Substitutions in a nanobody against Campylobacter uracil-DNA glycosylase

The target is a uracil-DNA glycosylase from an unclassified Campylobacter, possibly just one domain of the protein. The site combines helices, loops and strands, with hydrophobic side chains and exposed backbone lying among charged residues.

Target sequence: MTKSQIYRLYCYRAFGYKYVDEGFLLEDYDIWFDDLDKLKKELKFCNLCELCKTRNNVLIPSGNENAKIMIVFESPGFSADKNATAYNGQLGEKFFEIFEEVVGVSVKECYTTFLMKCRIPQNRKIDRNLLLKCAPYLSDEIRILKPKAVLSFGELCAKVLLRNDNLPSLDIIHGSLFKDSGITYIPTFGVNFLLSNPSRIDDFKSDLEKIKQSL

Starting nanobody, 125 residues: QVQLVESGGGLVQTGGSLRLSCAASGRTSSINKMGWFRQAPGKEREFVSSINWSDGSAFYANSVKGRFTISRDNAKNTVYLQMNSLKAEDTAVYYCAALPVIEISSVSNRGLLYWGQGTQVTVSS

In silico complex, binder last:
């Protein structure tokens, strides 16, 4: 991280940029890191936003740092936050089992990360202030990893990754292939939505089949 | 650009059926998905059904699953919505939508869907 980038991180922390432009999308983020090891080291003790006060653990990206498939969740759930891993817990285990069955690859061969690296407290929404302080990690991860396919869960991940605040409902765009710079982005439903709507699990499986077409 | 024209709306009794059609014209080779949304007075527009243009896989809102069937005719660039067992809460303006194949623009923050003008469906008791 350059001295300018470090200064900007401290400014975000110090001033709590409440008035940052609504149009701040993935492409508008500054480059913070050019190396995943440096990114992970800084992330481990990150205190750029208020979520550091309520998390048990920050979720470090996991899996293969040369993966062709990146998996992006919106934020850590209770189990991930408590255990510092995306691989356990009912939510993670269920969807990873389905992923491995349909896609035919181990999740350990993928790169798993979060849009928000820290758990969101109950009744707190992910707003633009939080996004500005955390989303640059994801932007850097994509730039460094250069995956062939990015599977993202939920509306907010889709809006950030597709750089479109007026994105149509996931009901119509899930499983569609969106291409940029040699990367195929495949949005799917949020984890909590799928858990509350088990009849939509077959739709999720259909979306996973699209990953195979992108490899 | 793609233009969408809906037809087949009308008045029907509870328990009845209607079949909606949406014909696409213009640059139809760029269509990725087509689908149906509906909007009742005073309510937000809501998803009804969609179909992948290439493989015909279909998706439904829970409120219509089992009662509505979406289908396509690629040769006619037309999508259909067969609506059976209609209920009063199905009363709405039904809009056809098309999602094109998209290369993501790095600077655009705009809507991605093409929309029809809508067709009224009224279910009376």
């Amino acid at each position: 991280m350059t001295k300018s980038q470090i200064y900007r991180l401290y400014c975000y922390r110090a001033f709590g940029y409440k008035y940052v432009d609504e149009g701040f999308l993935l492409e508008d983020y500054d480059i913070w890191f050019d190396d995943l090891d440096k990114l992970k080291k800084e992330l481990k003790f990150c205190n750029l936003c208020e979520l550091c006060k309520t998390r048990n653990n920050v979720l470090i990206p996991s899996g293969n740092e040369n993966a062709k498939i990146m998996i992006v969740f919106e934020s850590p759930g209770f189990s991930a936050d408590k255990n510092a891993t995306a691989y356990n817990g009912q939510l993670g285990e269920k969807f990873f089992e389905i992923f491995e069955e349909v896609v035919g690859v181990s999740v350990k061969e993928c790169y798993t990360t979060f849009l928000m690296k820290c758990r969101i407290p109950q009744n707190r929404k992910i707003d633009r202030n939080l996004l500005l302080k955390c989303a640059p990690y994801l932007s850097d991860e994509i730039r460094i990893l250069k995956p062939k396919a990015v599977l993202s869960f939920g509306e907010l991940c889709a809006k950030v990754l597709l750089r479109n605040d007026n994105l149509p409902s996931l009901d119509i765009i899930h499983g569609s292939l969106f291409k940029d710079s040699g990367i195929t982005y495949i949005p799917t439903f949020g984890v909590n939505f799928l858990l509350s709507n088990p009849s939509r699990i077959d739709d999720f499986k259909s979306d996973l089949e699209k990953i195979k077409q992108s490899l | 650009q793609v233009q969408l024209v809906e037809s087949g709306g009308g008045l029907v009794q509870t328990g009845g059926s209607l079949r909606l059609s949406c014909a696409a014209s213009g640059r139809t080779s760029s269509i990725n998905k087509m689908g149906w949304f509906r909007q009742a007075p005073g309510k937000e527009r809501e998803f009804v059904s969609s179909i992948n243009w290439s493989d015909g896989s279909a998706f439904y809102a829970n409120s219509v699953k089992g009662r509505f069937t979406i289908s396509r005719d690629n040769a006619k660039n037309t999508v259909y919505l067969q609506m059976n067992s209609l209920k009063a809460e199905d009363t709405a303006v039904y809009y056809c939508a098309a999602l094109p194949v998209i290369e993501i623009s790095s600077v655009s923050n705009r809507g991605l869907l093409y929309w029809g003008q809508g067709t009224q469906v009224t279910v009376s008791s």

Every structure and binding outcome here is computed, not measured.

In the starting model, the nanobody's CDR3 loop lies along target residues between L162 and Y185. CDR1 reaches target I172 and H174, CDR2 meets the helix carrying target S206 and K210, and framework phenylalanines cover target D171 and I172. All substitutions are in the binder, and each design is compared with the parent sequence, meaning the best one so far.

The first design combines K to Q at position 33 in CDR1 with I to Y at position 104 in CDR3. K33 hydrogen bonds to the backbone of target I172 and H174. I104 nestles among target L162, F178, K179, D180 and Y185, pairing its backbone with that of K179. The predicted change in binding is a large decrease. No reliable complex emerges. Tyrosine may be too bulky or glutamine a poorer donor, but their effects cannot be separated.

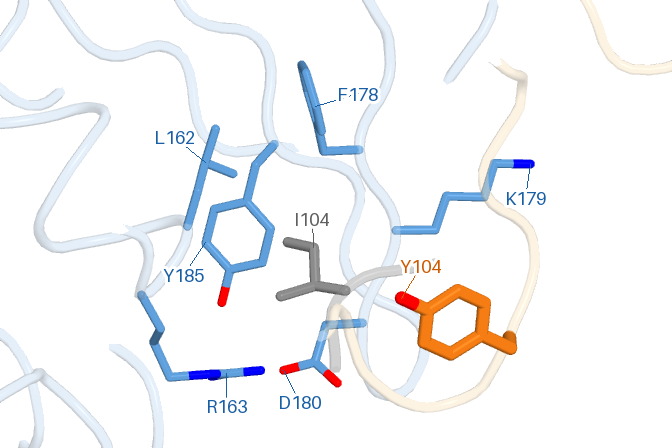
I to Y at position 104, overlaid on the parent's pose near target L162, F178 and Y185, with the old side chain gray, the new one orange and target residues blue. Each close-up shows one of several predicted models, with close polar atoms joined by dashes; the text goes by what most predictions agree on, which may be fewer bonds.

Next is N to V at position 32 in CDR1, where asparagine only grazes target S176 and L177. This change greatly decreases the binder's predicted affinity. The nanobody cannot be placed with confidence. A branched, nonpolar side chain may suit this polar spot, or the loop's shape, poorly.

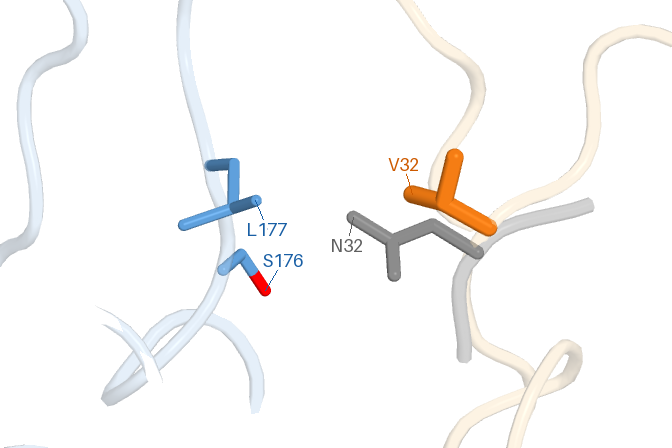
N to V at position 32, beside target S176 and L177.

In CDR3, S to Y at position 105 comes with S to T at position 106. S105 brushes target R163, and S106 has no consistent partner. The pair leaves the nanobody a weaker binder in the prediction. Its placement becomes uncertain, and the sparse original contacts do not explain why.

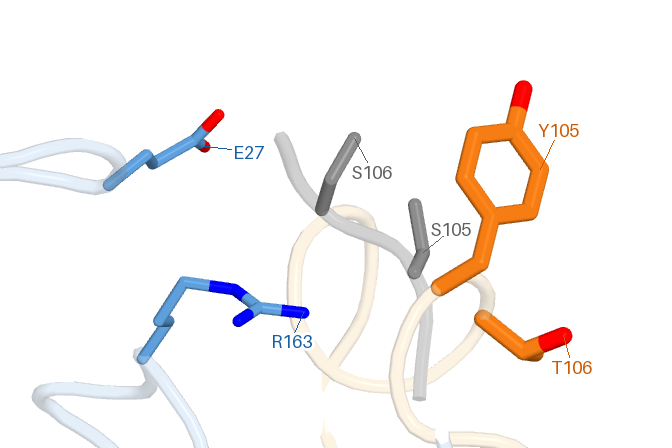
S to Y at position 105 and S to T at position 106, with target E27 and R163.

I to E at position 104 replaces the isoleucine lying against target L162, F178 and Y185. Predicted binding after this substitution is sharply reduced. There is no dependable pose to inspect, but burying a carboxylate among hydrophobic groups, close to target D180, is probably costly.

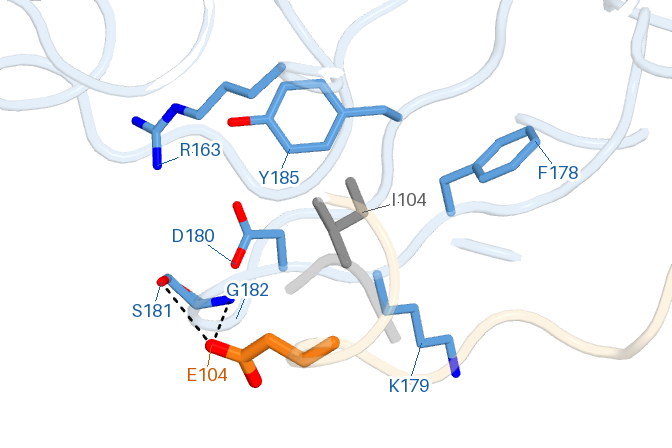
I to E at position 104, with target F178, K179, D180 and Y185.

Another CDR3 design pairs S to G at position 108 with R to S at position 110. S108 lightly contacts target R163 and N164, while the backbone of R110 hydrogen bonds to N164. With both applied, binding is predicted to go up. G108 gains a backbone hydrogen bond to target N164, and S110 keeps the existing one. Glycine may let the loop turn closer, and removing arginine may ease repulsion near target R163, though neither is tested alone. Both enter the parent sequence.

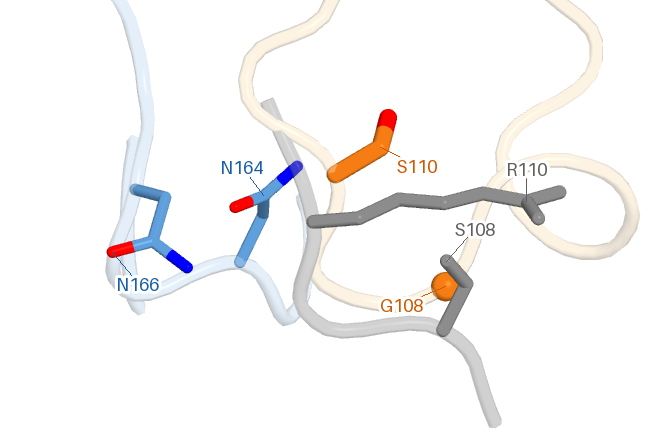
S to G at position 108 and R to S at position 110, with target N164 and N166.

L to Y at position 113 alters a CDR3 leucine resting on target P168 and I172. The computed effect on binding is a large decrease. No convincing complex forms, possibly because the longer, rigid ring cannot fit where leucine does.

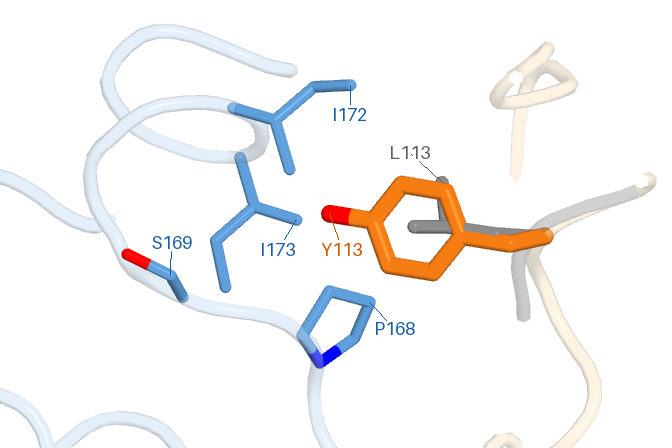
L to Y at position 113, overlaid on the parent's pose near target P168, I172 and I173.

L to P at position 113 changes the same contact with target P168 and I172. This substitution greatly lowers the binder's predicted affinity. The pose is again unresolved. Proline has less reach and constrains the backbone, so together with tyrosine it suggests that leucine's shape matters.

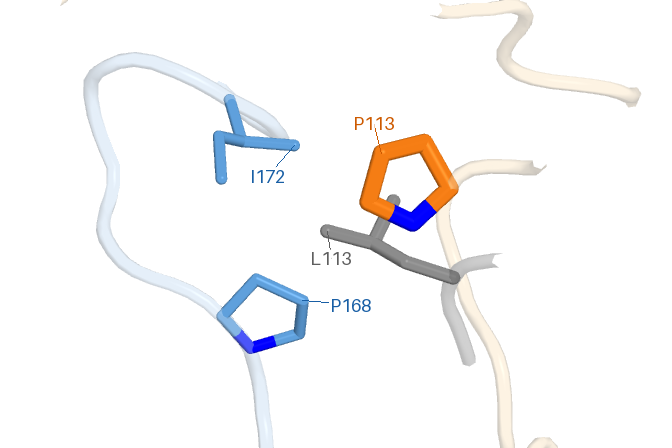
L to P at position 113, beside target P168 and I172.

In CDR2, D to F at position 55 replaces an aspartate that forms a salt bridge with target K210. It leaves the nanobody a much weaker predicted binder. No trustworthy placement results. Phenylalanine cannot pair with the lysine's charge, which may contribute, although a change in loop shape is also possible.

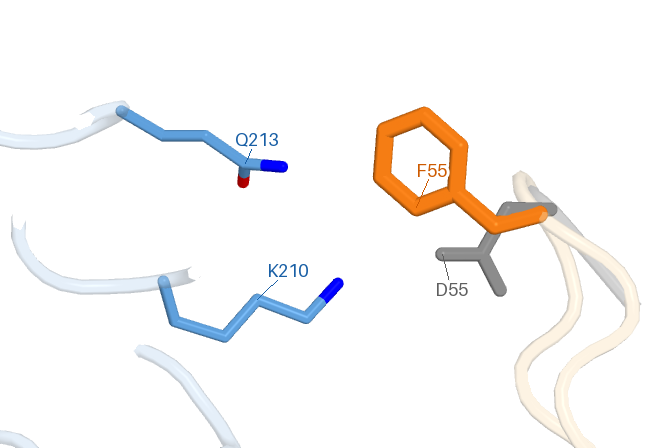
D to F at position 55, overlaid on the parent's pose near target K210 and Q213.

G to P at position 108 and S to Y at position 110 alter two residues whose backbones bond to target N164. Modelled binding after the pair is reduced. P108 trades its hydrogen bond for contact with target F24 and E27, while Y110 keeps its own and adds one to the backbone of target L162. Binder N109 swaps a backbone bond to target N166 for one to R163, and binder F47 gains contact with target I172. The added contacts apparently do not compensate for rearranging the loop.

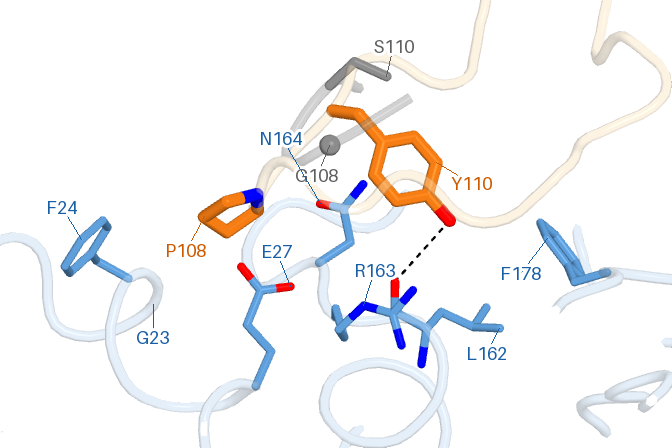
G to P at position 108 and S to Y at position 110, with target F24, E27, L162 and N164.

G to T at position 108 changes just the glycine bonded to target N164. If it is applied, binding is expected to go down. Threonine loses the hydrogen bond and only skims N164. Since serine and proline also lack that bond, it may require a backbone conformation that glycine adopts most easily.

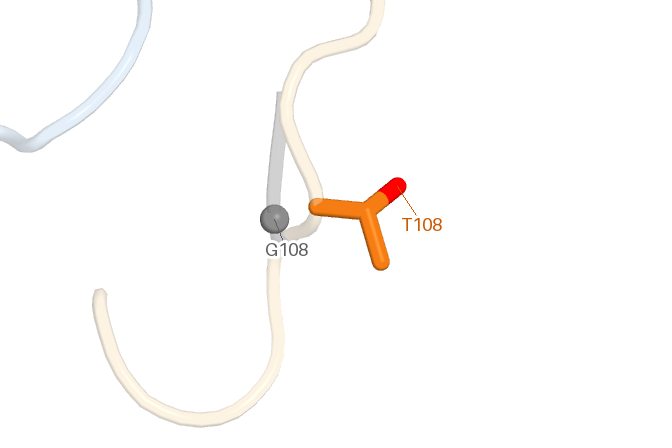
G to T at position 108, with no target residue close enough to draw.

S to Y at position 110 now comes alone, replacing a serine whose backbone bonds to target N164. The predicted change in binding is a large decrease. Tyrosine retains the bond, so the contacts offer no explanation. The drop is larger than when proline accompanies it, suggesting that effects in this loop do not simply add.

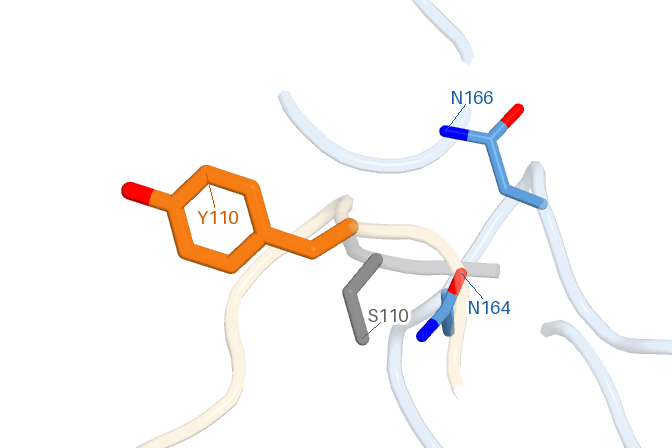
S to Y at position 110, beside target N164 and N166.

N to D at position 32 returns to the asparagine at the edge of target S176 and L177. This change increases the binder's predicted affinity. D32 sits against target S176, hydrogen bonds to the backbone of L177 and forms a salt bridge with K210, which binder D55 gives up. Binder S57 gains a hydrogen bond to target S206, and binder V101 meets target L177 and K179. Unlike valine, aspartate keeps asparagine's shape and adds a charge that probably suits the nearby lysine. It joins the parent sequence.

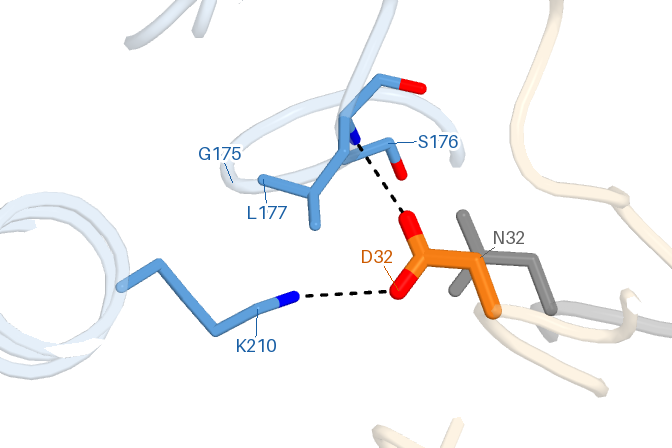
N to D at position 32, with target S176, L177 and K210.

N to F at position 52 in CDR2 replaces a residue in marginal contact with target S206 and K210. It leaves the nanobody a stronger predicted binder. The ring lies against target G175, S176 and K210, plausibly filling space that asparagine leaves open. Binder D55 recovers the K210 salt bridge from D32, which now hydrogen bonds to target S176 instead of L177, and binder S57 loses its bond to target S206. F52 is carried forward.

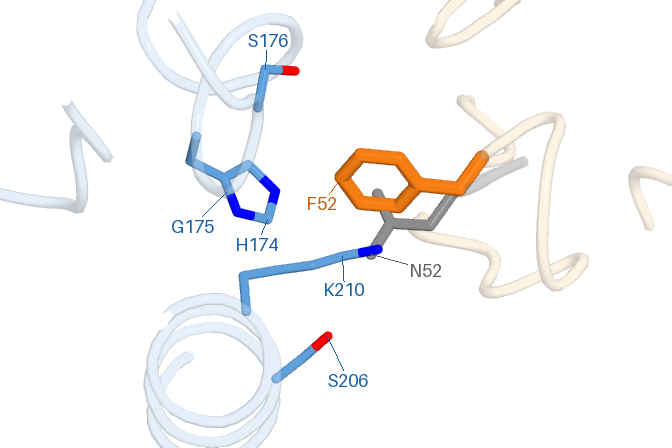
N to F at position 52, with target G175, S176, S206 and K210.

I to A at position 104 shortens the side chain seated among target L162, F178 and Y185. Computed binding after this substitution is reduced. Alanine keeps the backbone bond to target K179 but packs only against D180. Binder I102 also loses its backbone bond to K179, and binder E103 its contact there. Isoleucine's packing probably steadies this whole stretch.

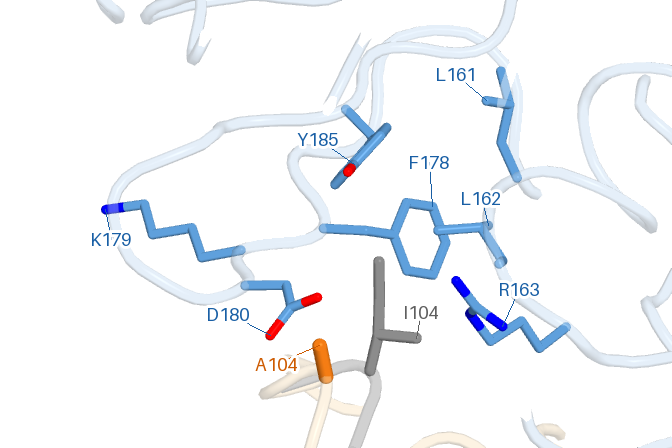
I to A at position 104, with target L162, F178, K179, D180 and Y185.

L to I at position 99 moves the branch point of a CDR3 side chain touching target I173. With this applied, binding is predicted to go down steeply. I99 contacts target I172 instead, and the pose shifts. Binder D32 and F52 lose their contacts with target S176, and binder F47 leaves target D171. Branching nearer the backbone seems enough to change how the nanobody sits.

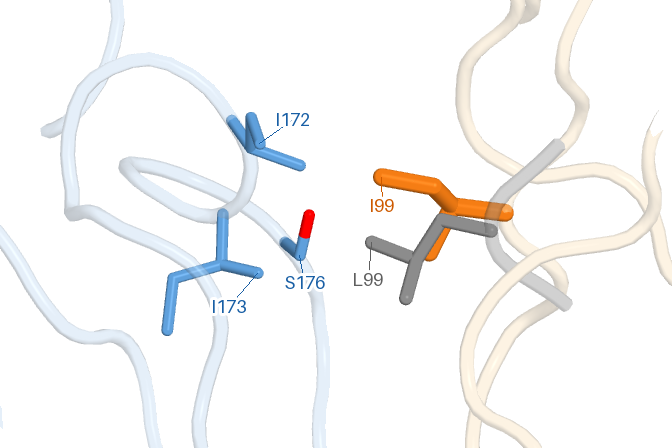
L to I at position 99, with target I172, I173 and S176.

D to A at position 32 comes with L to Y at position 99. D32 hydrogen bonds to target S176, and L99 rests on target I173. The modelled effect on binding is a large decrease. No reliable pose remains. The lost polar group, crowding by tyrosine or both could be responsible.

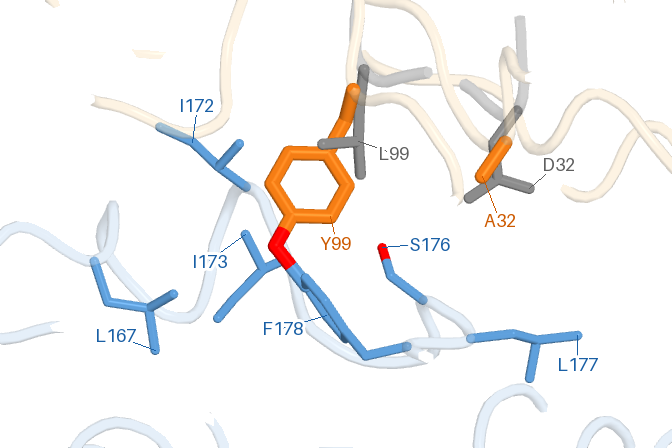
D to A at position 32 and L to Y at position 99, with target I173, S176 and L177.

I to W at position 104 enlarges the residue held by target L162, F178 and Y185. This substitution greatly decreases predicted affinity. Tryptophan keeps the backbone bond to target K179 but none of the packing. Binder D55 loses its salt bridge, and binder E103 and N109 stop packing against target K179 and D165, respectively. The pocket appears too small for the ring.

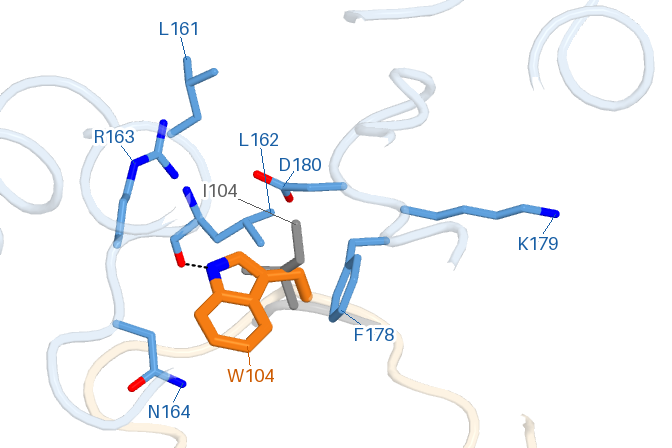
I to W at position 104, with target L162, F178, K179 and D180.

S to Y at position 110, at the serine bonded to target N164, is repeated with D32 and F52 present. It leaves the nanobody a weaker predicted binder. The backbone bond again survives, so the cause remains unclear.

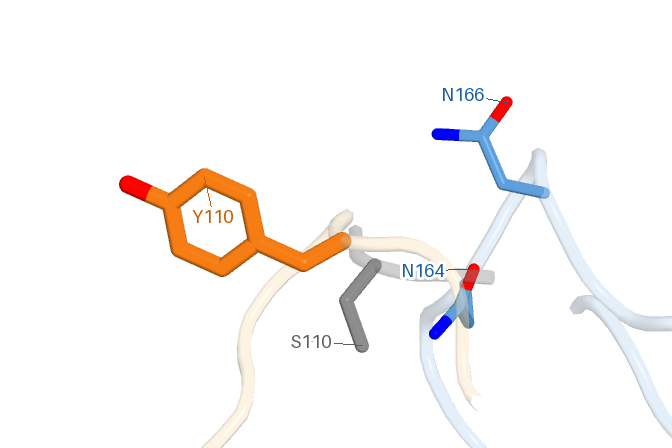
S to Y at position 110, with target N164 and N166.

The best design overall carries N to D at position 32, N to F at position 52, S to G at position 108 and R to S at position 110. Its predicted binding is far better than the starting nanobody's, and its interface is modelled with confidence.

Final sequence: QVQLVESGGGLVQTGGSLRLSCAASGRTSSIDKMGWFRQAPGKEREFVSSIFWSDGSAFYANSVKGRFTISRDNAKNTVYLQMNSLKAEDTAVYYCAALPVIEISSVGNSGLLYWGQGTQVTVSS

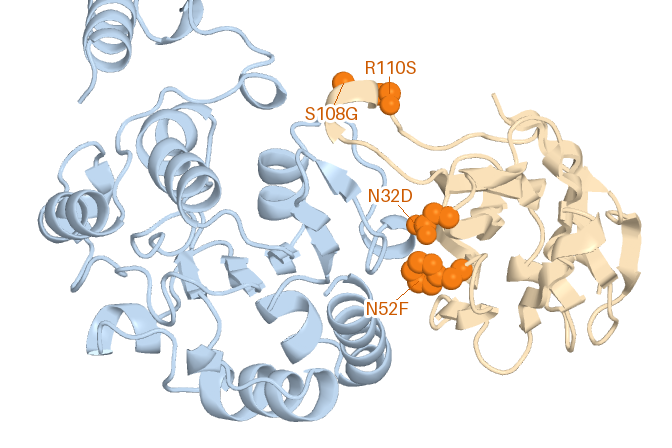
The final complex, with the target pale blue, the binder pale orange and side chains that differ from the start as orange spheres.

For this target, the predictions favor closely fitted aliphatic side chains in CDR3: isoleucine at 104 against target L162, F178 and Y185, leucine at 99 on target I173, and leucine at 113 on target P168 and I172. Backbone hydrogen bonds tie binder positions 102 and 104 to target K179, and positions 108 and 110 to target N164, where glycine and serine are the best pair tried.

In the other loops, they favor aspartate at 32 beside target S176, phenylalanine at 52 over target G175 and S176, and aspartate at 55 near target K210. Binder K33, F37, F47 and F59 also contact the target in both the starting and final models, though none is tested alone.

The predictions argue against charge, aromatic bulk or truncation at 104, reshaping either leucine, proline or threonine at 108, tyrosine at 110, and nonpolar replacements at 32 or 55. The predicted gains come from lightly engaged positions and backbone contacts, with the well-packed side chains left in place.